User: Which surface does this 75-residue minibinder cover on its target, the Asp23/Gls24 family envelope stress response protein from Candidatus Hakubella thermalkaliphila?

Target: MISIKNEYGEIRISEEAIADIASCTAMQCYGVVGLAGRTFPKGIPDFLKKSLKKGVLVSQREDDSYDLDLYVVIEYGTRLAEVARNLCEQVRYQVESMTGARVGHVEVHVQRLKMDK

Starting binder: PSISEMLFEFFRAQGYENQRLEFRAGPGGSLSLTASARRPEDKEPQEFPFEFPPDLNFDPKAREKLEAFLERLRN

Folding the sequences together gives this model.
Amino acid sequence: MISIKNEYGEIRISEEAIADIASCTAMQCYGVVGLAGRTFPKGIPDFLKKSLKKGVLVSQREDDSYDLDLYVVIEYGTRLAEVARNLCEQVRYQVESMTGARVGHVEVHVQRLKMDK
Amino acid sequence: PSISEMLFEFFRAQGYENQRLEFRAGPGGSLSLTASARRPEDKEPQEFPFEFPPDLNFDPKAREKLEAFLERLRN
């Protein structure tokens, strides 16, 4: 559970909720055809497995902002740099506007390209 | 403004303090939000649950739905 305190109170956000917001946003971005869960890594705590299956890793920074790593499948023939830039911008915007959490880095990891019919 | 900012301002205007907003994943990709807040005269905090439907992130009507819900609580 991620916790953010301010002068009005406390915001608590489950990492799974952030992953849901990010993955839903990504699925609606042009050029993104899916999120690719990583291969099952050894020793991963159970609470991280749900986020990794959604293709999103949430990490807390020292300054209480949060980094997001997105593992995506992008449509073949798109401009990857533009797709990735738009994806990062949209995910940051949606997470911050829905929750008030501060997002540090959003990193896009293209797992593969796919022809989407 | 963020959903959290809208809620903080709403409850503060109603005299609530020490608010806690909790976001959890809901079924089918929905988002569950529980606000917990207490006025000085209250013995225990009150909880205000709200469920956002799936795909809320791109639906501007979701903010209108939340605003309408808050207006009903005000009255």

Expert: It covers a strand edge and the neighbouring helices. The binder's first strand pairs with the backbone of target E10, R12 and S14. Its first helix lies against target Y8, I11 and S97 to T99, while later segments reach the target helix running through A17, I21 and Q28. All structures and outcomes here are computed rather than measured, so real binding may differ.

User: Call the best design so far the parent. Would E22Y+A25Y hurt how this binder sticks to the target?

Expert: Yes, it's predicted to hurt badly. In the parent's first strand, E22 rests against target R12 and A25 against target E16. The variant cannot be placed reliably on the target. Bulky rings may crowd the paired strand, but neither substitution can be singled out.

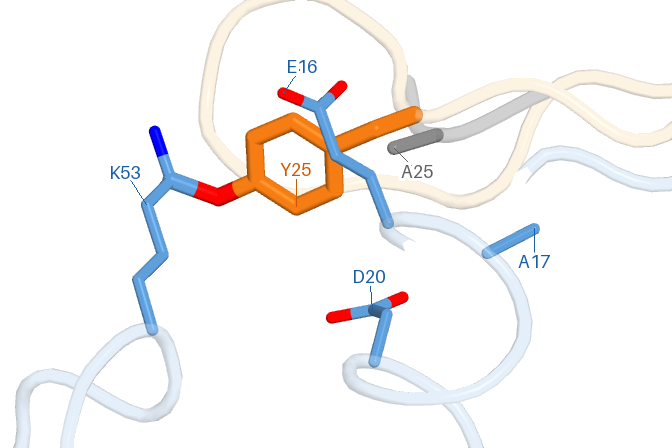
Binder A25Y beside target E16, A17, D20 and K53, with the old side chain gray, the new one orange and target residues blue. Dashes in these pictures mark polar contacts in a single prediction; only those that persist from model to model count as bonds in the text.

User: Is R63S likely to make the binder stickier?

Expert: No, predicted binding is about unchanged. Binder R63, in the second helix, only grazes target S97, and serine makes no lasting contact. New contacts elsewhere, including binder F52 against target M98, bring no clear benefit.

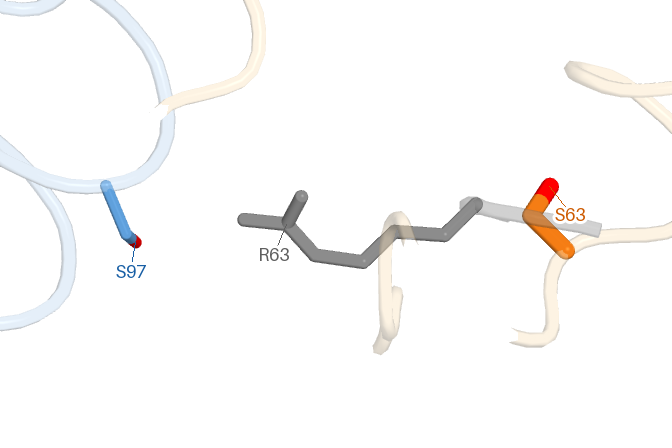
Binder R63S near target S97.

User: Would F8L+D59E be a gain or a loss for binding?

Expert: A predicted gain, and this variant becomes the parent. In the binder's first helix, L8 covers target Y8, G9 and I11 as phenylalanine does. In the second, where D59 has no stable partner, E59 meets target S97 and forms a backbone hydrogen bond with target Q94. Binder E9 also gains contact with target Y8, and binder R12 bonds to the backbone of target E7. Either substitution could be responsible.

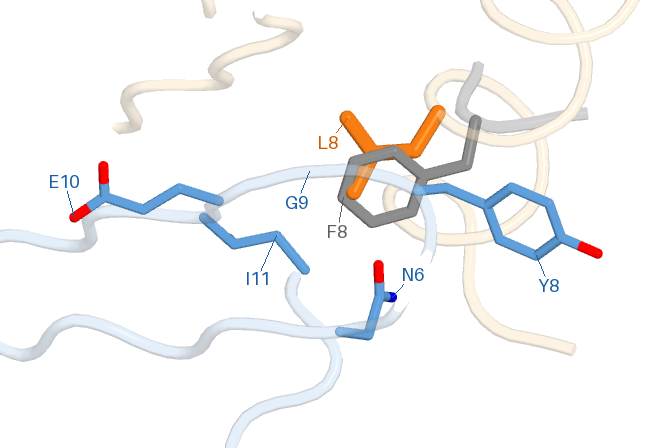
Binder F8L among target N6, Y8, G9, E10 and I11.

User: Were the binder to carry F23V, how would it fare against the new parent?

Expert: Likely worse. Binder F23, on the first strand, reaches target I11, I13, M98 and T99. Valine keeps the backbone bonds to target R12 and S14 but nestles only against I13, probably leaving this largely hydrophobic patch underfilled.

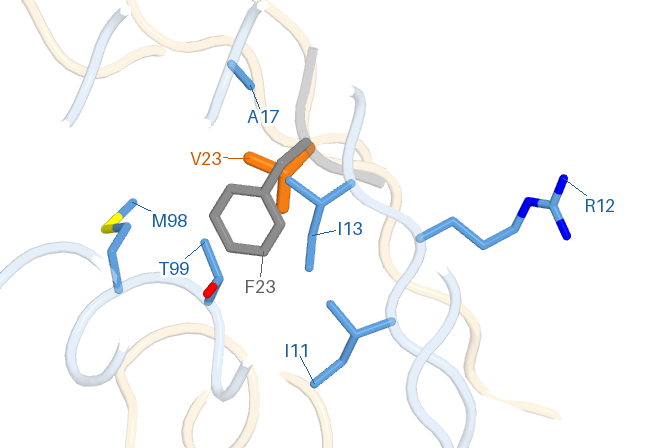
Binder F23V facing target I11, I13, M98 and T99.

User: How does R12K+F58Y change affinity?

Expert: It is expected to stay about level. Binder K12 still leans on target Y8 but lacks arginine's bond to the target E7 backbone. In the second helix, the ring at position 58 trades target I21 and C24 for M98.

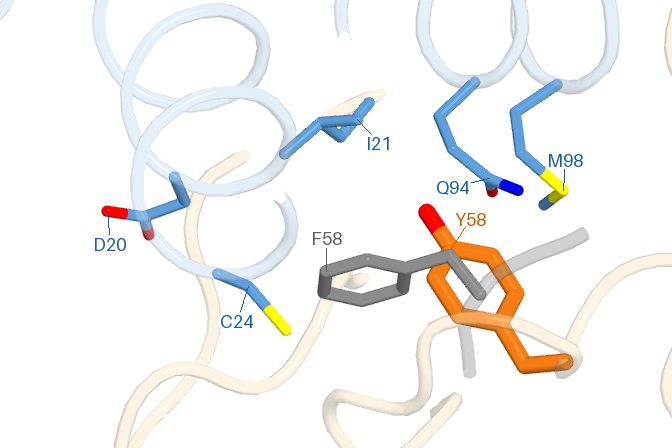
Binder F58Y with target I21, C24, Q94 and M98.

User: Would G26M hurt binding?

Expert: Yes, it's predicted to hurt severely. Binder G26, in the first strand, just brushes target D20, and methionine finds no steady partner. The contacts don't explain the drop, though the chain may need glycine's backbone freedom here.

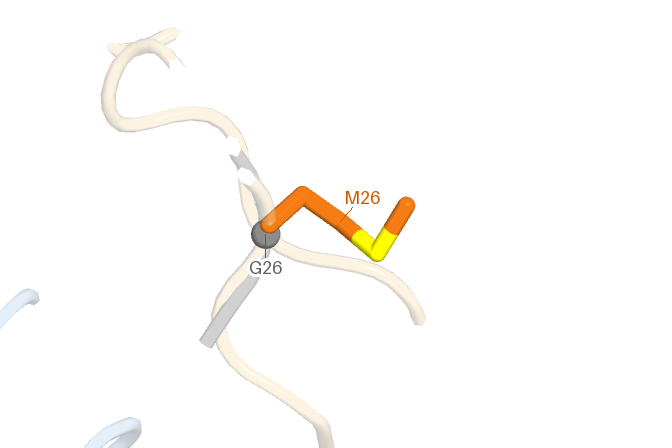
Binder G26M, with no target residue close enough to draw.

User: Is L8A+F23Y likely to make the binder stickier?

Expert: No, it's predicted to be far less sticky. Binder A8 retains target Y8 but loses G9 and I11, and neighbouring first-helix contacts disappear too. Binder Y23 keeps phenylalanine's contacts and adds a hydrogen bond to the target M98 backbone. That points toward the shortened side chain at position 8, without isolating it.

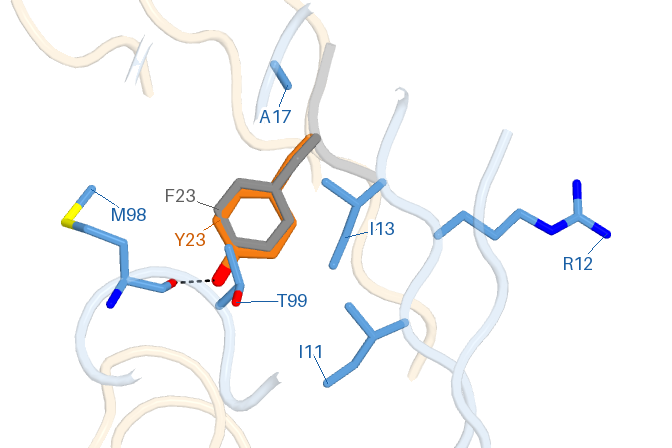
Binder F23Y among target I11, I13, M98 and T99.

User: Would F23Y+E59K be a gain or a loss?

Expert: Neither, by prediction. Binder Y23 again bonds to the target M98 backbone, while K59 gives up glutamate's contacts with target Q94 and S97. Opposing effects could cancel, but tyrosine looks tolerable, which strengthens the suspicion against L8A.

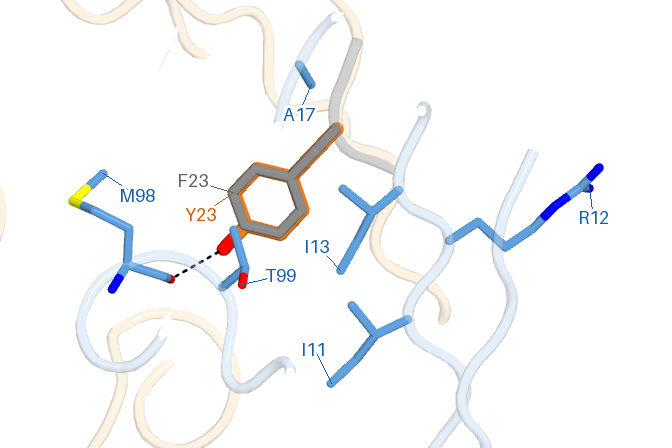
Binder F23Y beside target I11, I13, A17, M98 and T99.

User: Were the binder to carry L31Y, how would it fare?

Expert: Likely far worse than the parent. Binder L31, on the second strand, sits against target A17 and I21. Tyrosine keeps I21 but exchanges A17 for target M98. Its long, polar-tipped ring probably fits this nonpolar spot poorly.

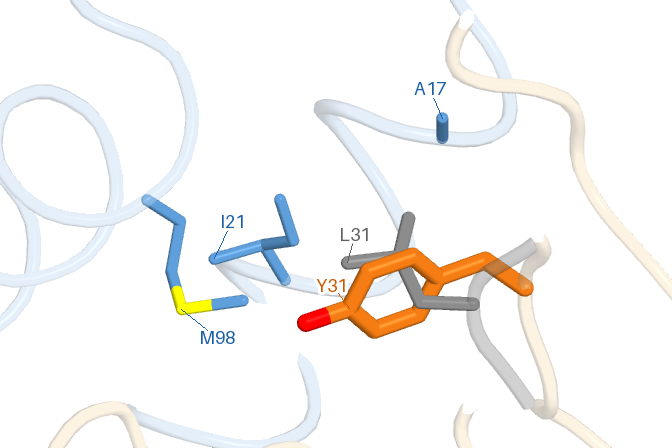
Binder L31Y against target A17, I21 and M98.

User: How does R20F+F23L change affinity?

Expert: It is expected to lower it. On the first strand, F20 lies against target E10 and R12, removing arginine's like-charge encounter with target R12 but also its salt bridge to E10. Binder L23 holds target I13 and T99 while losing I11 and M98. Either loss could matter.

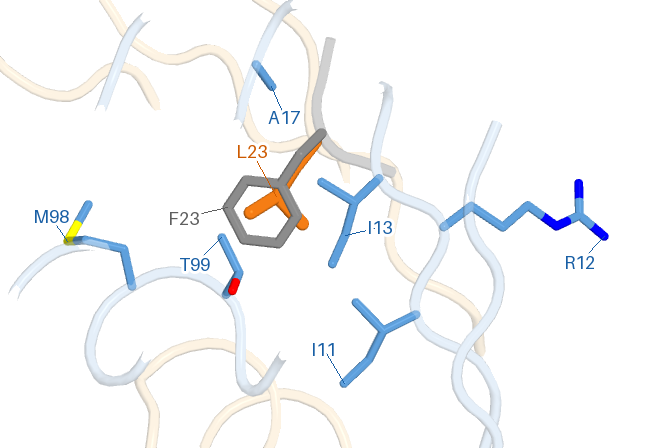
Binder F23L facing target I11, I13, M98 and T99.

User: Would L21V hurt how the binder sticks?

Expert: No, it's actually predicted to help, and it joins the parent. Binder V21 preserves the first strand's backbone bonds to target E10 and R12. Binder positions 21 and 23 both lose touch with target I11, while binder Q19 gains a bond to the target Y8 backbone. Valine's preference for strands may steady the pairing.

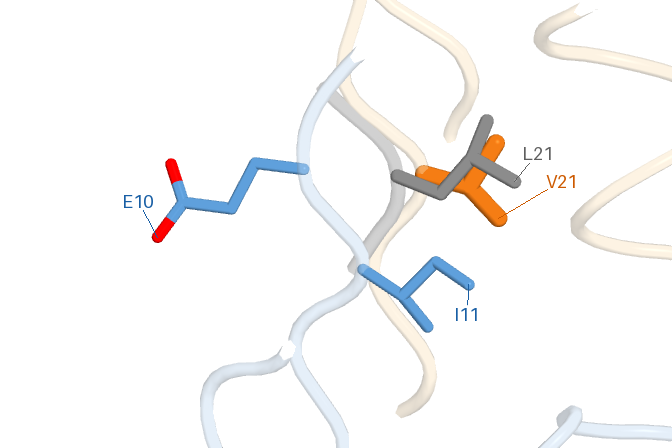
Binder L21V beside target E10 and I11.

User: Is E9A+F23W likely to make this parent stickier?

Expert: No, modelled binding stays much the same. Binder A9 still touches target Y8, and W23 meets target I13, M98 and T99 as phenylalanine does. The patch seems to accept a larger ring without rewarding it.

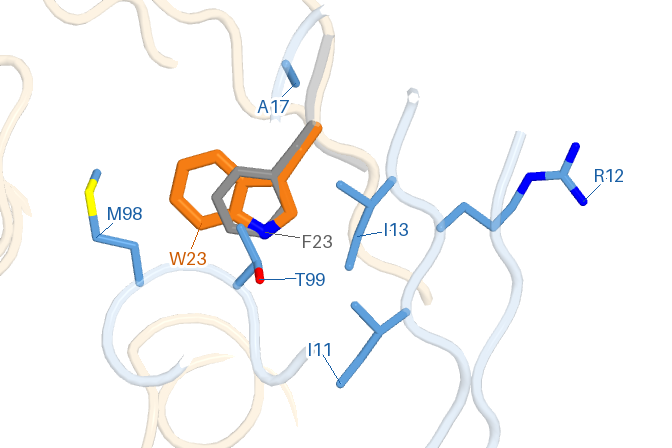
Binder F23W among target I11, I13, M98 and T99.

User: Would R12M+G29E be a gain or a loss?

Expert: Neither is predicted. Binder M12 stays against target Y8 without the bond to the target E7 backbone. On the second strand, G29 skims target D20 and C24, and glutamate skims only D20, so that position appears peripheral.

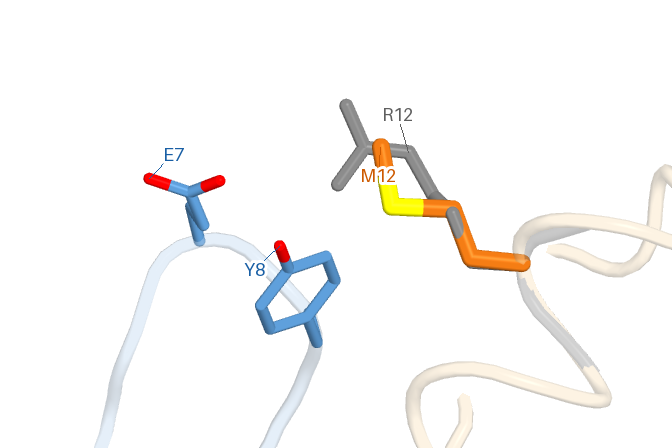
Binder R12M near target E7 and Y8.

User: Were the binder to carry Q19N+E59Q, how would it fare?

Expert: Likely on par with the parent. In the loop before the first strand, N19 no longer rests on target Y8 but keeps the hydrogen bonds to the Y8 and E10 backbones. Binder Q59 remains against target S97 and M98, and losing bonds to target Y93 and Q94 has no evident cost.

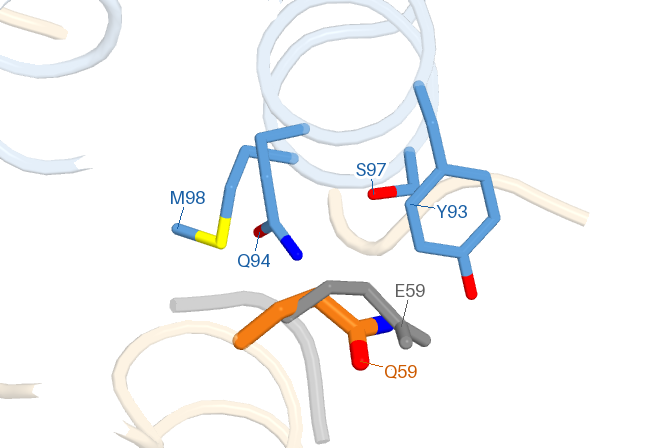
Binder E59Q with target Y93, Q94, S97 and M98.

User: How does Q19I change affinity?

Expert: It lowers predicted affinity. Binder I19 keeps the backbone pairing with target E10 but loses both the packing and the hydrogen bond at target Y8. Since asparagine also lacks that packing and seems tolerated, the missing amide is the likelier cause.

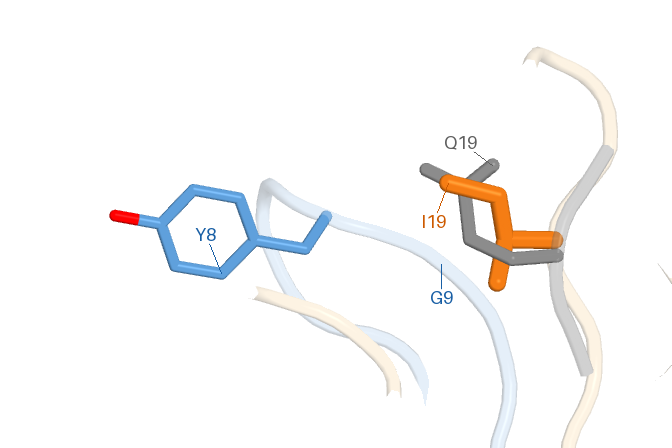
Binder Q19I beside target Y8 and G9.

User: Would Q19F+K61E hurt binding?

Expert: Yes, it's predicted to hurt greatly. Binder F19 cannot supply the side-chain bond to the target Y8 backbone, and the first helix sheds contacts with target E7 and Y8. Binder position 61, in the second helix, has no lasting target contact either way, although its charge reversal could contribute indirectly.

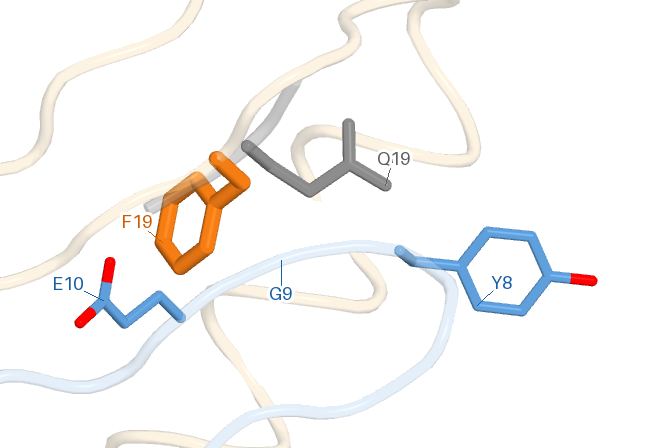
Binder Q19F near target Y8, G9 and E10.

User: Is R12L+A25P likely to make the binder stickier?

Expert: No, little change is expected. Binder L12 keeps target Y8 and drops the bond to target E7, like lysine and methionine, so that bond looks dispensable. Binder P25 touches target E16 just as alanine does.

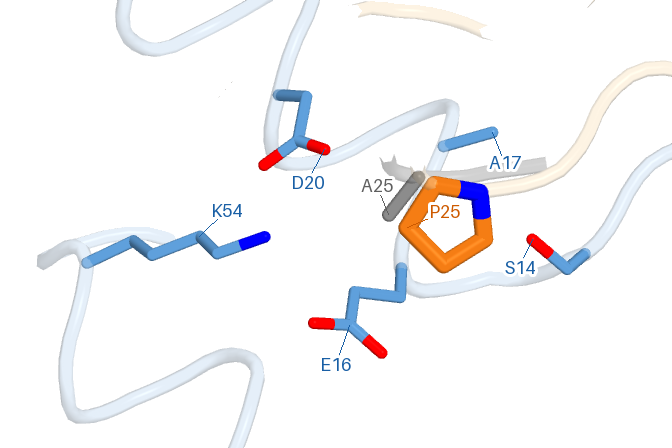
Binder A25P with target S14, E16, A17 and D20.

User: Would L8A+R63M be a gain or a loss?

Expert: A large predicted loss. The parent's L8 covers target Y8, G9 and I11, whereas its R63 hardly reaches target S97. The variant has no dependable bound arrangement to inspect. With R63S neutral and both L8A variants faring badly, losing leucine is the more plausible cause.

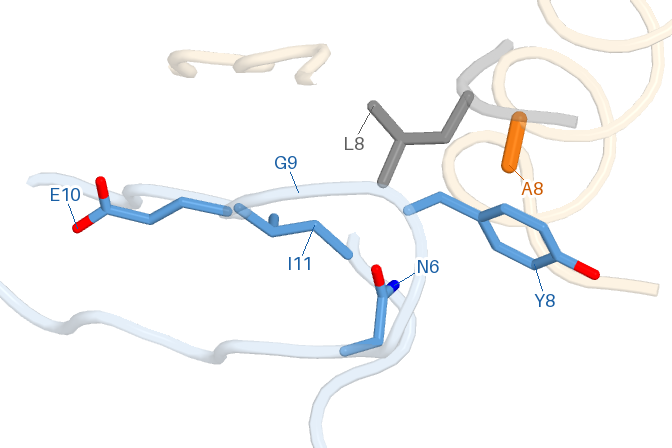
Binder L8A among target N6, Y8, G9 and I11.

User: Were the binder to carry F23V+P54L, how would it fare?

Expert: Likely better than the parent, and both substitutions are kept. Binder V23 maintains the strand pairing and target I13 but gives up M98 and T99. In a binder loop, where P54 only grazes target C24, leucine settles against target D20, I21 and C24. Binder L31 also reaches target M98. Because F23V alone fares worse in an earlier parent, L54 plausibly drives the gain, though it is never tested separately.

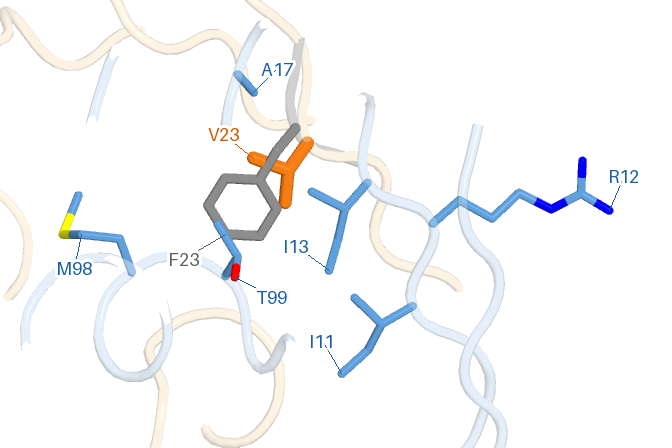
Binder F23V beside target I11, I13, A17, M98 and T99.

User: Which design comes out best overall?

Expert: The one carrying F8L+L21V+F23V+P54L+D59E. It is predicted to bind far better than the starting binder, with a confidently modelled interface.

Its sequence: PSISEMLLEFFRAQGYENQRVEVRAGPGGSLSLTASARRPEDKEPQEFPFEFPLDLNFEPKAREKLEAFLERLRN

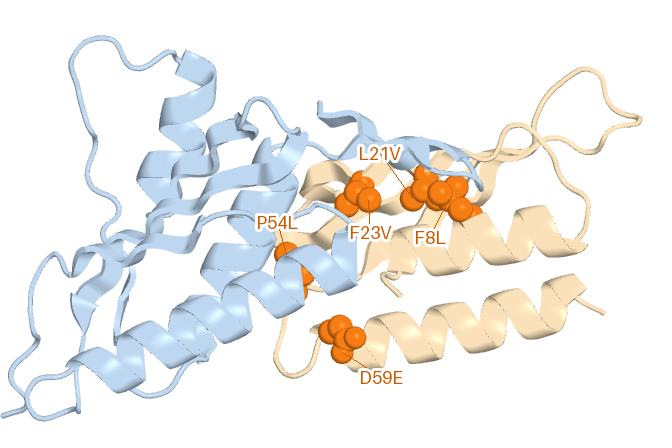
The whole final complex, with the target pale blue, the binder pale orange and side chains that differ from the start as orange spheres.

User: What does this target want from a binder?

Expert: The predictions favor a strand whose positions 21 and 23 pair with the backbone of target E10, R12 and S14, with valine preferred over leucine at 21. Just before it, they favor an amide at binder position 19 to bond with the target Y8 backbone.

Around that strand, they favor medium-sized hydrophobic side chains: binder L8 on target Y8, G9 and I11, binder L31 on target A17 and I21, and probably binder L54 on target D20, I21 and C24. Binder position 23 accepts aromatic rings, while valine there comes out ahead only alongside V21 and L54. Binder positions 12, 59 and 63 appear more forgiving.

The substitutions to avoid in the binder, on these predictions, are alanine at 8, hydrophobic residues at 19, methionine at 26, tyrosine at 31, tyrosines at 22 and 25 together, and a smaller side chain at 23 without added packing elsewhere.